# Fitting a nanobody to thymidylate kinase

A methionine at the end of a helix is the landmark of this site on thymidylate kinase from Acetobacteraceae. All three binding loops of the starting nanobody, CDR1, CDR2 and CDR3, touch it.

Target sequence: MCGEHVGGKCAVSTRHGVFITLEGGEGVGKSTAALRLTALLREAGHEVVATREPGGTPGAEAIRALLLNADTELTAMAQTMLHFAARADHVARVIRPALARGAVVICDRYSDSTMAYQAYGMGVEIGAVAALTRLIGLTPDITFMLEVPEFVSKLRLNLRGEASDRYERMDAEVMARIAQGFRAIAAAEPARCVVLDGTAPPAEVAARMRGIIQARTGR

Starting nanobody: QVKLQESGGGLVQPGESLTLSCAVSVRYLDSYALGWYRQAPGKQREMVASIMVNGRARYLDSVKGRFTVSRDNTKNTVKLQMNSLKPEDTAIYYCNALRLNVVSLHSYWGQGTQVTVSS

Structure prediction before any mutation:
């Protein structure tokens, strides 16, 4: 790379951005950590594009609305393909352009969420999700996986009032499969994935993410 | 709007078999994970069997080898075949359907059917 030469000119015309994703189940503090990390990187002088999936473009937001609409009955594979359609638009119109101009992209959920939720959680074929991931063709440089014990995740969701009654405890099997999915992804890709303790205060989680980004990327 | 109706419960002797059935009022069952849960008097509801959208099943350890869950996406039904029934299998059995909306889990429950295994 440029920078080994004393007294020579080095044309530093562009530097490639850093693609960072945040992953984890519900109740792991991911959104709060994303906001704090964004602030820390901006204070350090970086351009930061903070985004989330599904969403991030007008087309991807329309697809998100379809996925959230309980009256829109879709097969599990159709839902999976819609997640990837939204991702394709988001990557092309927001993420790649930001990376090309040297920005740090912080994306709340990405292909690992689709693998954990749709494949591990609901039983969509892992091979199908893997093939769709390859078609997108963009891998994060660093993925932070926020992990908490299942007990803590349930407590945080109950305190937010998102669970309506005792029946939310009965979907714990799917929640466990999703958590296992994130663990399996992290174990398979230890160079990309960093597992963090989501029970730590959000400021400490963000500070740890910030330090890891600087150590690995110089940002 | 999602309605579940169990049938097939009853009183049986130890070692006998029962088949529970659940009709699920949805347009496309193949987007739902399905399961059977049970609740004995004074105990918490527990998962007995679950079946994913691709047909993979998981079971409570104490029923493995005796119970089989299956789904029929064309008839919108989920069944639980219960063989070699024991008195400790006595409970109200509930059918469950679970849908994922992006990252939100939504559960729907039947009213339950009683299974009693006399001693």
């Amino acid at each position: 790379m440029c920078g080994e030469h004393v007294g020579g000119k080095c044309a530093v015309s562009t530097r490639h951005g850093v693609f960072i994703t945040l992953e984890g189940g519900e109740g792991v503090g991911k959104s709060t950590a994303a906001l704090r990390l964004t602030a820390l990187l901006r204070e350090a002088g970086h351009e930061v594009v903070a985004t989330r999936e599904p969403g991030g473009t007008p087309g991807a937001e329309a697809i998100r609305a379809l996925l959230l609409n309980a009256d829109t009955e879709l097969t599990a594979m159709a839902q999976t393909m819609l997640h990837f359609a939204a991702r394709a638009d988001h990557v092309a119109r927001v993420i790649r352009p930001a990376l090309a101009r040297g920005a740090v992209v912080i994306c709340d959920r990405y292909s690992d969420s689709t693998m954990a939720y749709q494949a591990y959680g609901m039983g969509v074929e892992i091979g199908a999700v893997a093939a769709l991931t390859r078609l997108i063709g963009l891998t994060p440089d660093i993925t932070f996986m926020l992990e908490v014990p299942e007990f803590v995740s349930k407590l945080r969701l109950n305190l937010r009032g998102e669970a309506s009654d005792r029946y939310e405890r009965m979907d714990a099997e799917v929640m466990a499969r999703i958590a296992q999915g994130f663990r399996a992804i992290a174990a398979a890709e230890p160079a990309r994935c960093v597992v963090l303790d989501g029970t730590a205060p959000p400021a400490e989680v963000a500070a740890r993410m910030r330090g890891i980004i600087q150590a690995r990327t110089g940002r | 709007q999602v309605k579940l109706q169990e049938s097939g419960g009853g009183l049986v002797q130890p070692g006998e078999s029962l088949t529970l059935s659940c009709a699920v009022s949805v347009r496309y069952l193949d987007s739902y994970a399905l399961g059977w849960y049970r609740q004995a008097p004074g105990k918490q509801r527990e998962m007995v069997a679950s079946i994913m959208v691709n047909g993979r099943a998981r079971y409570l350890d104490s029923v493995k080898g005796r119970f089989t869950v299956s789904r029929d996406n064309t008839k919108n039904t989920v069944k639980l075949q219960m063989n070699s029934l024991k008195p400790e299998d006595t409970a109200i059995y509930y059918c469950n359907a679970l849908r994922l909306n992006v990252v939100s889990l939504h559960s729907y429950w039947g009213q339950g059917t009683q299974v009693t295994v006399s001693s």

Every structure and outcome here comes from computational prediction, with no laboratory measurement. Residues are numbered sequentially along each chain, not by an antibody scheme. Each variant is built on and compared with the best design so far, called the template.

## The three loops around target Met122

Variant 1 carries His106Phe in CDR3, which is predicted to be neutral as far as binding goes. Neither ring holds a lasting contact with the target, and the template keeps histidine.

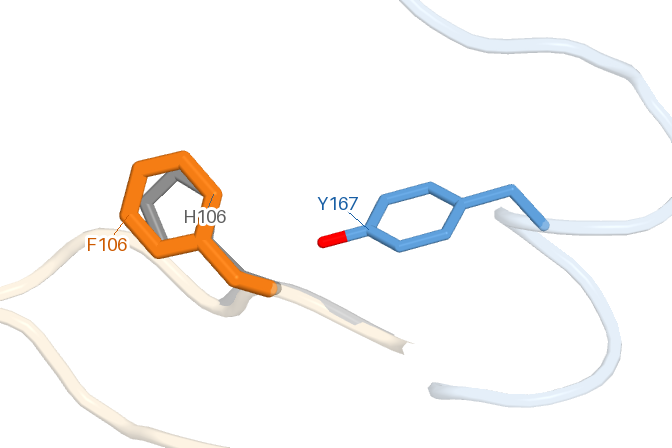
His106Phe is shown with target Tyr167, with the old side chain gray, the new one orange and the target blue. Throughout, dashed lines are the polar contacts of just the one model drawn; the text follows the consensus of the predictions, so the two can differ.

If Asp30Ser, Arg58Tyr, Leu100Phe and Val102Pro are introduced together (variant 2), binding is expected to weaken greatly. In the template, binder Arg58 forms a salt bridge with target Glu173, while binder Leu100 and Val102 meet largely nonpolar surface. The variant cannot be placed reliably on the target, so its contacts cannot identify the cause. It is discarded.

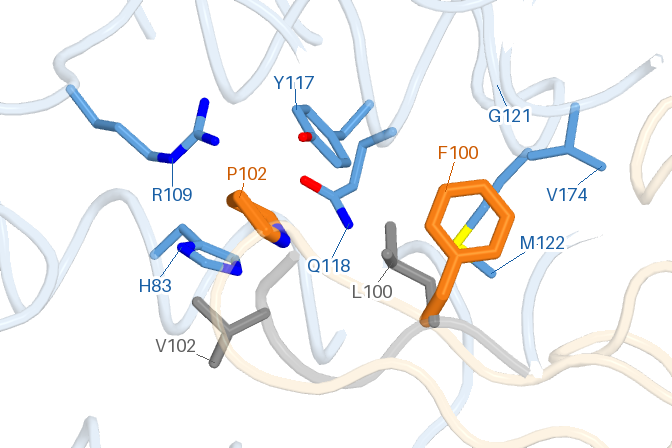
Val102Pro and Leu100Phe are shown with target His83, Tyr117 and Met122.

Variant 3, with Ala33Val and Met52Leu, is predicted to gain affinity and becomes the template. In CDR1, Val33 keeps alanine's contact with target Met122 and also reaches Met170. In CDR2, Leu52 lies against target Met122, Gly123 and Arg177, just as methionine does.

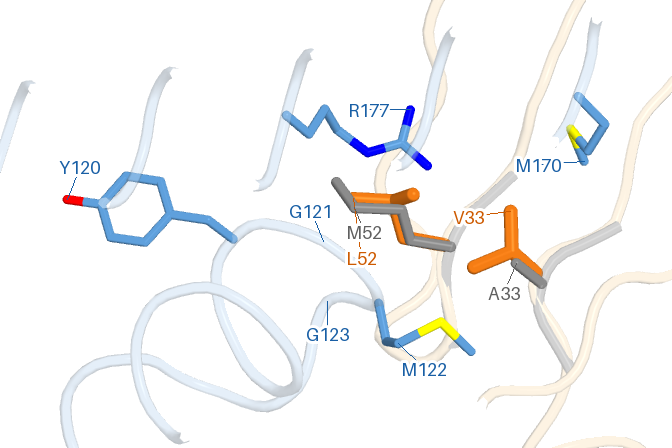
Met52Leu and Ala33Val are shown with target Met122, Gly123, Met170 and Arg177.

For Val33Ala (variant 4), predicted binding moves in neither direction, and Val33 stays. This reversal gives up the contact with target Met170 at no evident cost, which points to Met52Leu as the source of the preceding gain. Leucine may fit the same surface with less flexibility than methionine, although the contacts alone do not explain the difference.

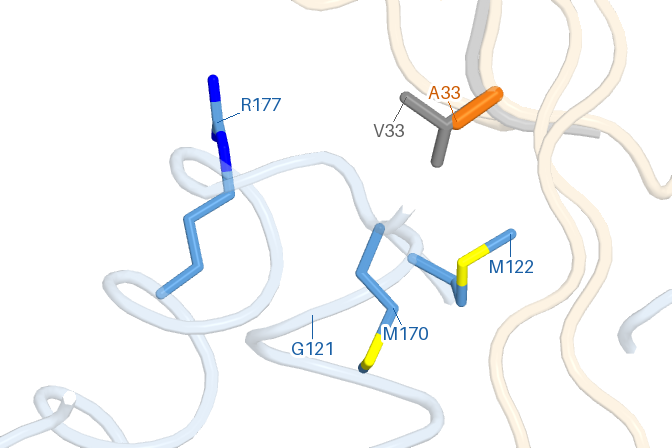
Val33Ala is shown with target Met122 and Met170.

## CDR3 among the target helices

As far as modelled binding goes, Leu100Phe (variant 5) is beneficial, and it is carried forward. Leucine touches target Tyr117, Gln118 and Met122. Phenylalanine keeps Tyr117 and Met122 and extends to Gly121, Val174 and Ile178, suggesting that the larger ring fills a hydrophobic pocket more completely. The nanobody also shifts, and its Tyr32 takes over from Tyr28 against target Glu73. The same substitution is part of variant 2, so a poor combination can conceal a useful change.

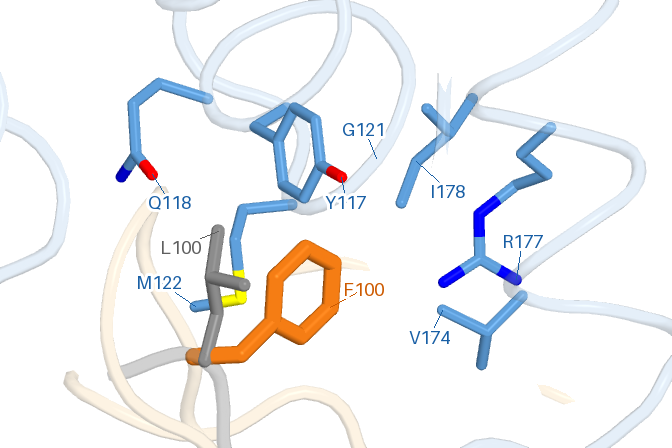
Leu100Phe is shown with target Tyr117, Met122, Val174 and Ile178.

If Asn101Gly is introduced (variant 6), predicted binding weakens sharply, so asparagine stays. In the shifted template, Asn101 hydrogen-bonds to target Gln79 and the Leu67 backbone and rests against His83. Glycine offers only a backbone hydrogen bond to target Arg166. The loop probably loses a polar anchor and becomes more flexible as well.

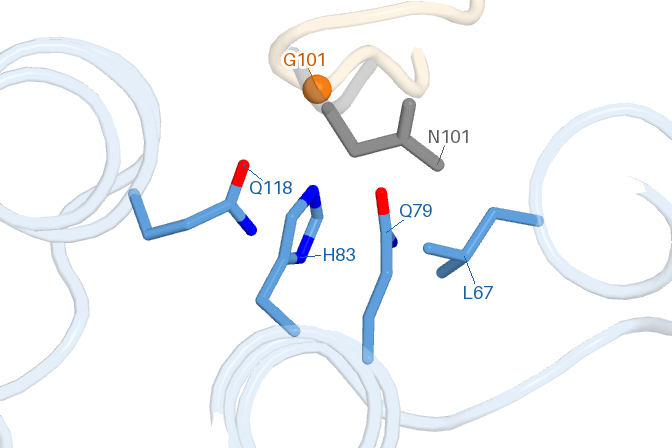
Asn101Gly is shown with target Leu67, Gln79 and His83.

Variant 7, with Ser31Gly, Ser104Ala, Leu105Ala and His106Phe, is expected to gain affinity and becomes the template. Both serines give up hydrogen bonds to the target backbone, though Ala104 still touches target Leu68. Ala105 retains target Met170, adds Arg166 and makes a backbone hydrogen bond to Arg169. Phe106 covers target Asn69 as well as Ala70, which histidine also reaches in this pose.

Meanwhile, the backbone of binder Phe100 gains hydrogen bonds to target Gln79 and Gln118. Smaller side chains may let CDR3 settle more closely, but no single substitution can be credited.

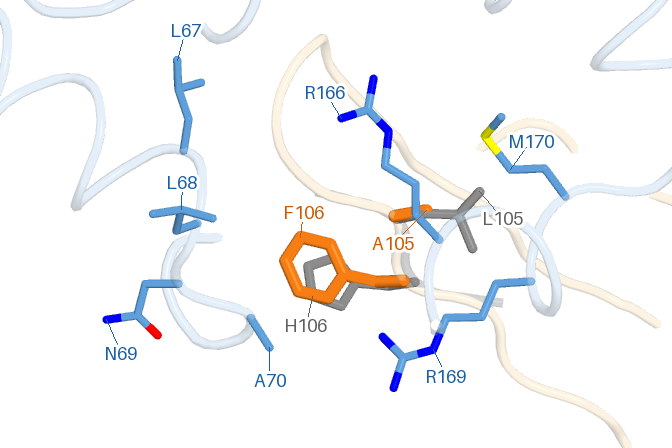
His106Phe and Leu105Ala are shown with target Asn69, Ala70, Arg166, Arg169 and Met170.

## The rim at target Glu173 and Glu73

For Arg58Lys in CDR2 (variant 8), computed binding stays level, and arginine is retained. Its salt bridge with target Glu173 gives way to a glancing contact from lysine, suggesting that this ion pair contributes little.

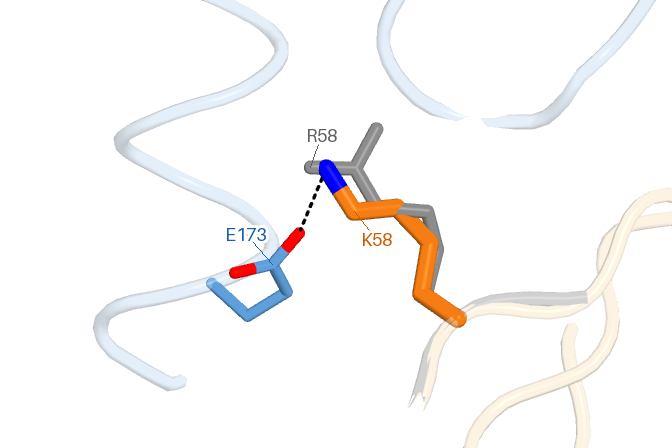
Arg58Lys is shown with target Glu173.

In terms of predicted binding, Tyr28Asn in CDR1 (variant 9) is neutral and is not adopted. Tyrosine leans on target Glu73, whereas asparagine touches nearby Thr75. This edge does not appear to need an aromatic ring.

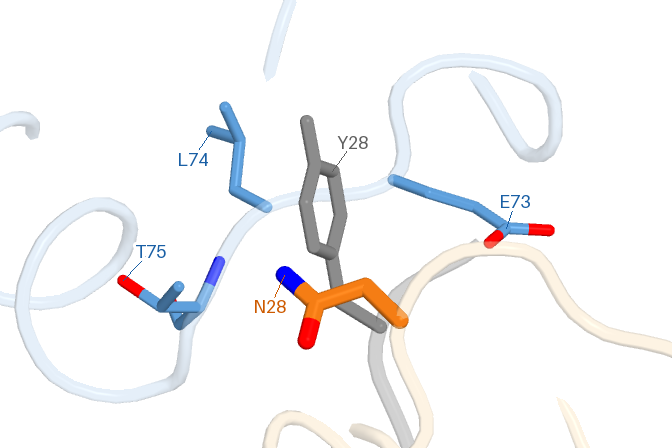
Tyr28Asn is shown with target Glu73, Leu74 and Thr75.

## The Met122 pocket and its surroundings

If Tyr28Phe, Asp30Val, Phe100Tyr and Ala104Glu are introduced (variant 10), binding is predicted to weaken greatly, and the set is rejected. The new CDR1 residues only graze target Glu73 and Thr75. Tyr100 hydrogen-bonds to the target backbone at Tyr117, Gly121 and Met122 but loses Ile178 and the bond to Gln118. Glu104 adds a salt bridge to target Arg169. New polar contacts thus guarantee nothing. Burying a hydroxyl may cost more than its bonds repay, though this variant does not isolate that effect.

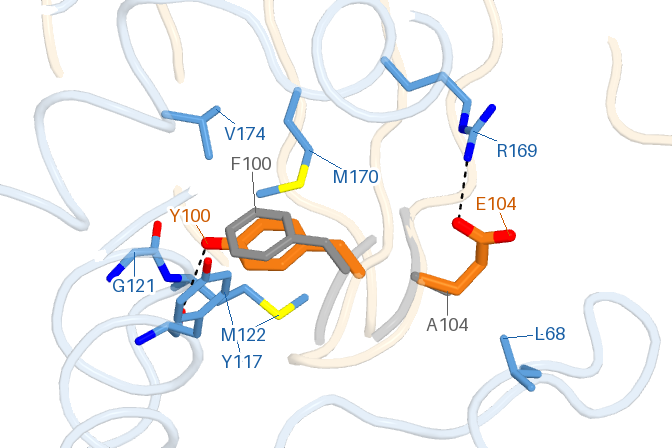
Phe100Tyr and Ala104Glu are shown with target Leu68, Tyr117, Met122 and Arg169.

Variant 11, with Arg99His and Asn101Gln, is expected to lose much affinity and is set aside. His99 trades arginine's hydrogen bond to the target Ala70 backbone for one to Gln79. Gln101 keeps target Leu67 and His83 but loses Gln79 and Arg166, and the backbone of binder Phe100 also releases Gln79. Together with Asn101Gly, this suggests that the site suits an amide of asparagine's length, although His99 may share the blame.

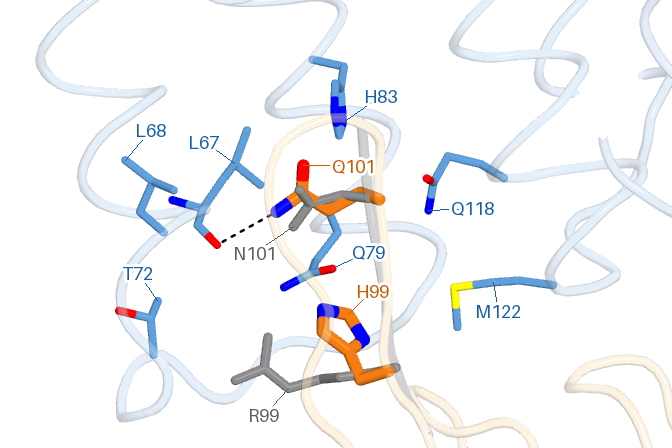
Asn101Gln and Arg99His are shown with target Leu67, Gln79 and His83.

For Val53Phe in CDR2 (variant 12), the direction of predicted binding is steeply downward, so valine stays. Both side chains touch target Ala76, Met122, Gly123 and Val124, but phenylalanine loses the backbone-to-backbone hydrogen bond with Met122. Binder Phe100 also loses target Gln118 and Ile178. The bulky ring probably pushes CDR2 outward and disturbs the neighboring pocket.

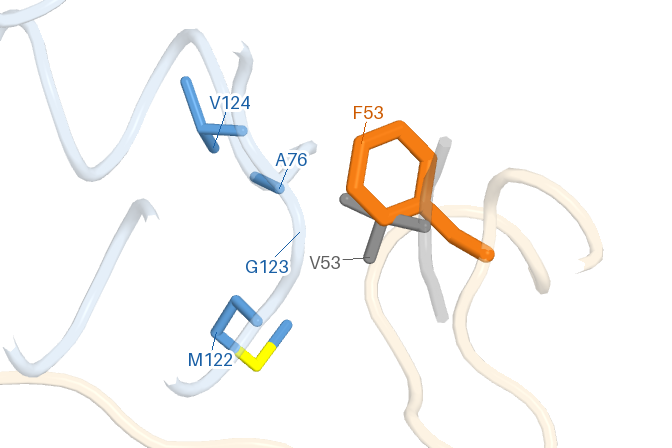
Val53Phe is shown with target Ala76, Met122, Gly123 and Val124.

As far as modelled binding goes, the combination of Leu52Phe, Arg99Tyr, Phe100Met and Ala105Trp (variant 13) is neutral, leaving the template unchanged. Phe52 keeps leucine's partners. Tyr99 lies against target Ala70, Glu73 and Gln79 and hydrogen-bonds to the Leu74 backbone. Met100 reaches most of the pocket but lacks the bonds to target Gln79 and Gln118, while Trp105 gains target Glu26 and loses the bond to Arg169. Gains and losses may cancel.

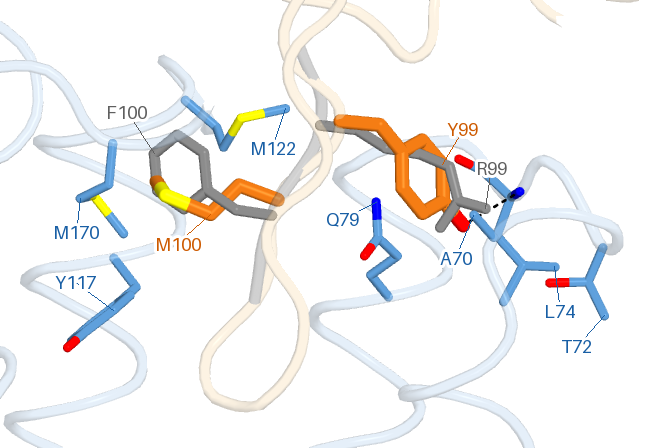
Phe100Met and Arg99Tyr are shown with target Ala70, Leu74, Gln79, Tyr117 and Met122.

If Asn54Val, Leu98Gly, Phe100Met and Val103Ala are introduced (variant 14), predicted binding falls sharply, and none is kept. Val54 cannot make asparagine's hydrogen bonds to target Glu125 and the Gly123 backbone. Ala103 loses target Pro54 and Leu67, though its backbone bonds to Arg166. Gly98 only brushes target Met122, and Met100 again lacks phenylalanine's backbone bonds. Since methionine is tolerated in variant 13, the other substitutions are likelier causes.

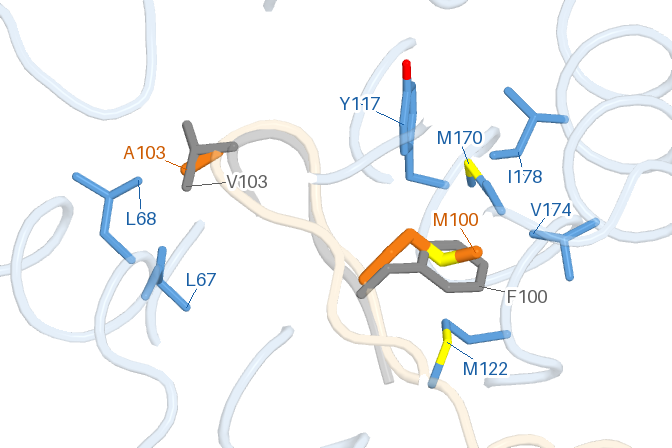
Phe100Met and Val103Ala are shown with target Leu67, Leu68, Tyr117, Met122 and Ile178.

Variant 15, with Leu98Gly and Arg99Tyr, is predicted to lose affinity and is not carried forward. Tyr99 makes the same contacts as in the neutral variant 13, so suspicion falls on Gly98. Leucine here touches the target only lightly, yet in this variant binder Phe100 loses target Tyr117 and its bonds to Gln79 and Gln118. Leu98 may therefore help to hold CDR3 in shape.

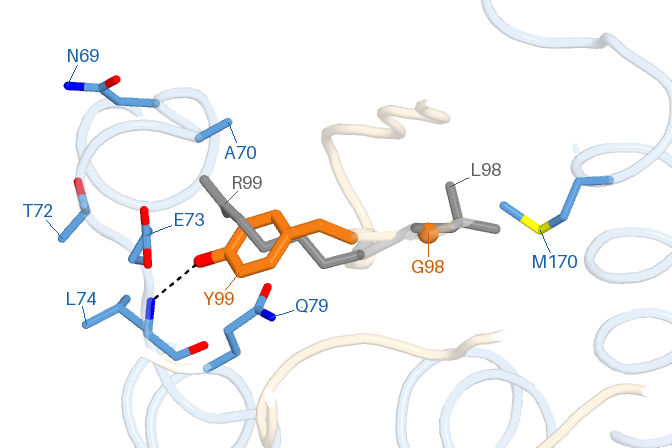
Arg99Tyr and Leu98Gly are shown with target Ala70, Glu73, Leu74, Gln79 and Met170.

## The whole interface

The best design is variant 7, which differs from the start by Ser31Gly, Ala33Val, Met52Leu, Leu100Phe, Ser104Ala, Leu105Ala and His106Phe. Its interface is modelled with confidence, and its predicted binding is far better than that of the starting nanobody.

Final sequence: QVKLQESGGGLVQPGESLTLSCAVSVRYLDGYVLGWYRQAPGKQREMVASILVNGRARYLDSVKGRFTVSRDNTKNTVKLQMNSLKPEDTAIYYCNALRFNVVAAFSYWGQGTQVTVSS

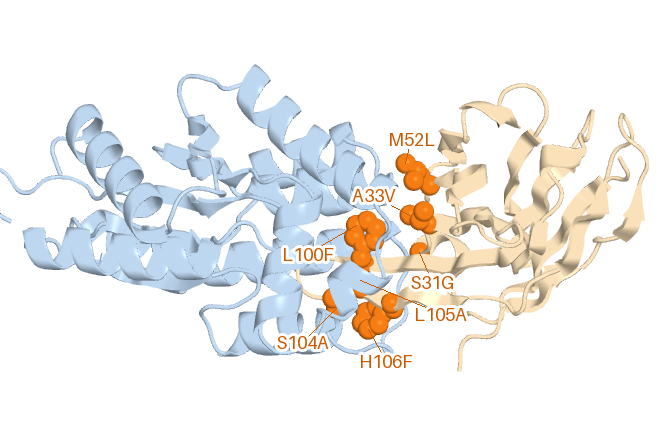
The final complex is shown with the target pale blue, the binder pale orange and the side chains that differ from the start as orange spheres.

The predictions favor a binder that surrounds target Met122 with well-fitted nonpolar side chains: phenylalanine at position 100, leucine at 52 and a compact valine at 53 that lets the backbones pair. They favor asparagine at binder position 101 to link target Leu67 and Gln79. With less certainty, because the evidence comes from combinations, they support binder Asn54, Leu98 and Val103, and small residues at 31, 104 and 105 alongside Phe106.

Binder positions 28, 33 and 58 tolerate the single substitutions tried. The predictions argue against bulk at 53 and glycine at 101, and more tentatively against glycine at 98, a buried hydroxyl at 100 and a longer amide at 101.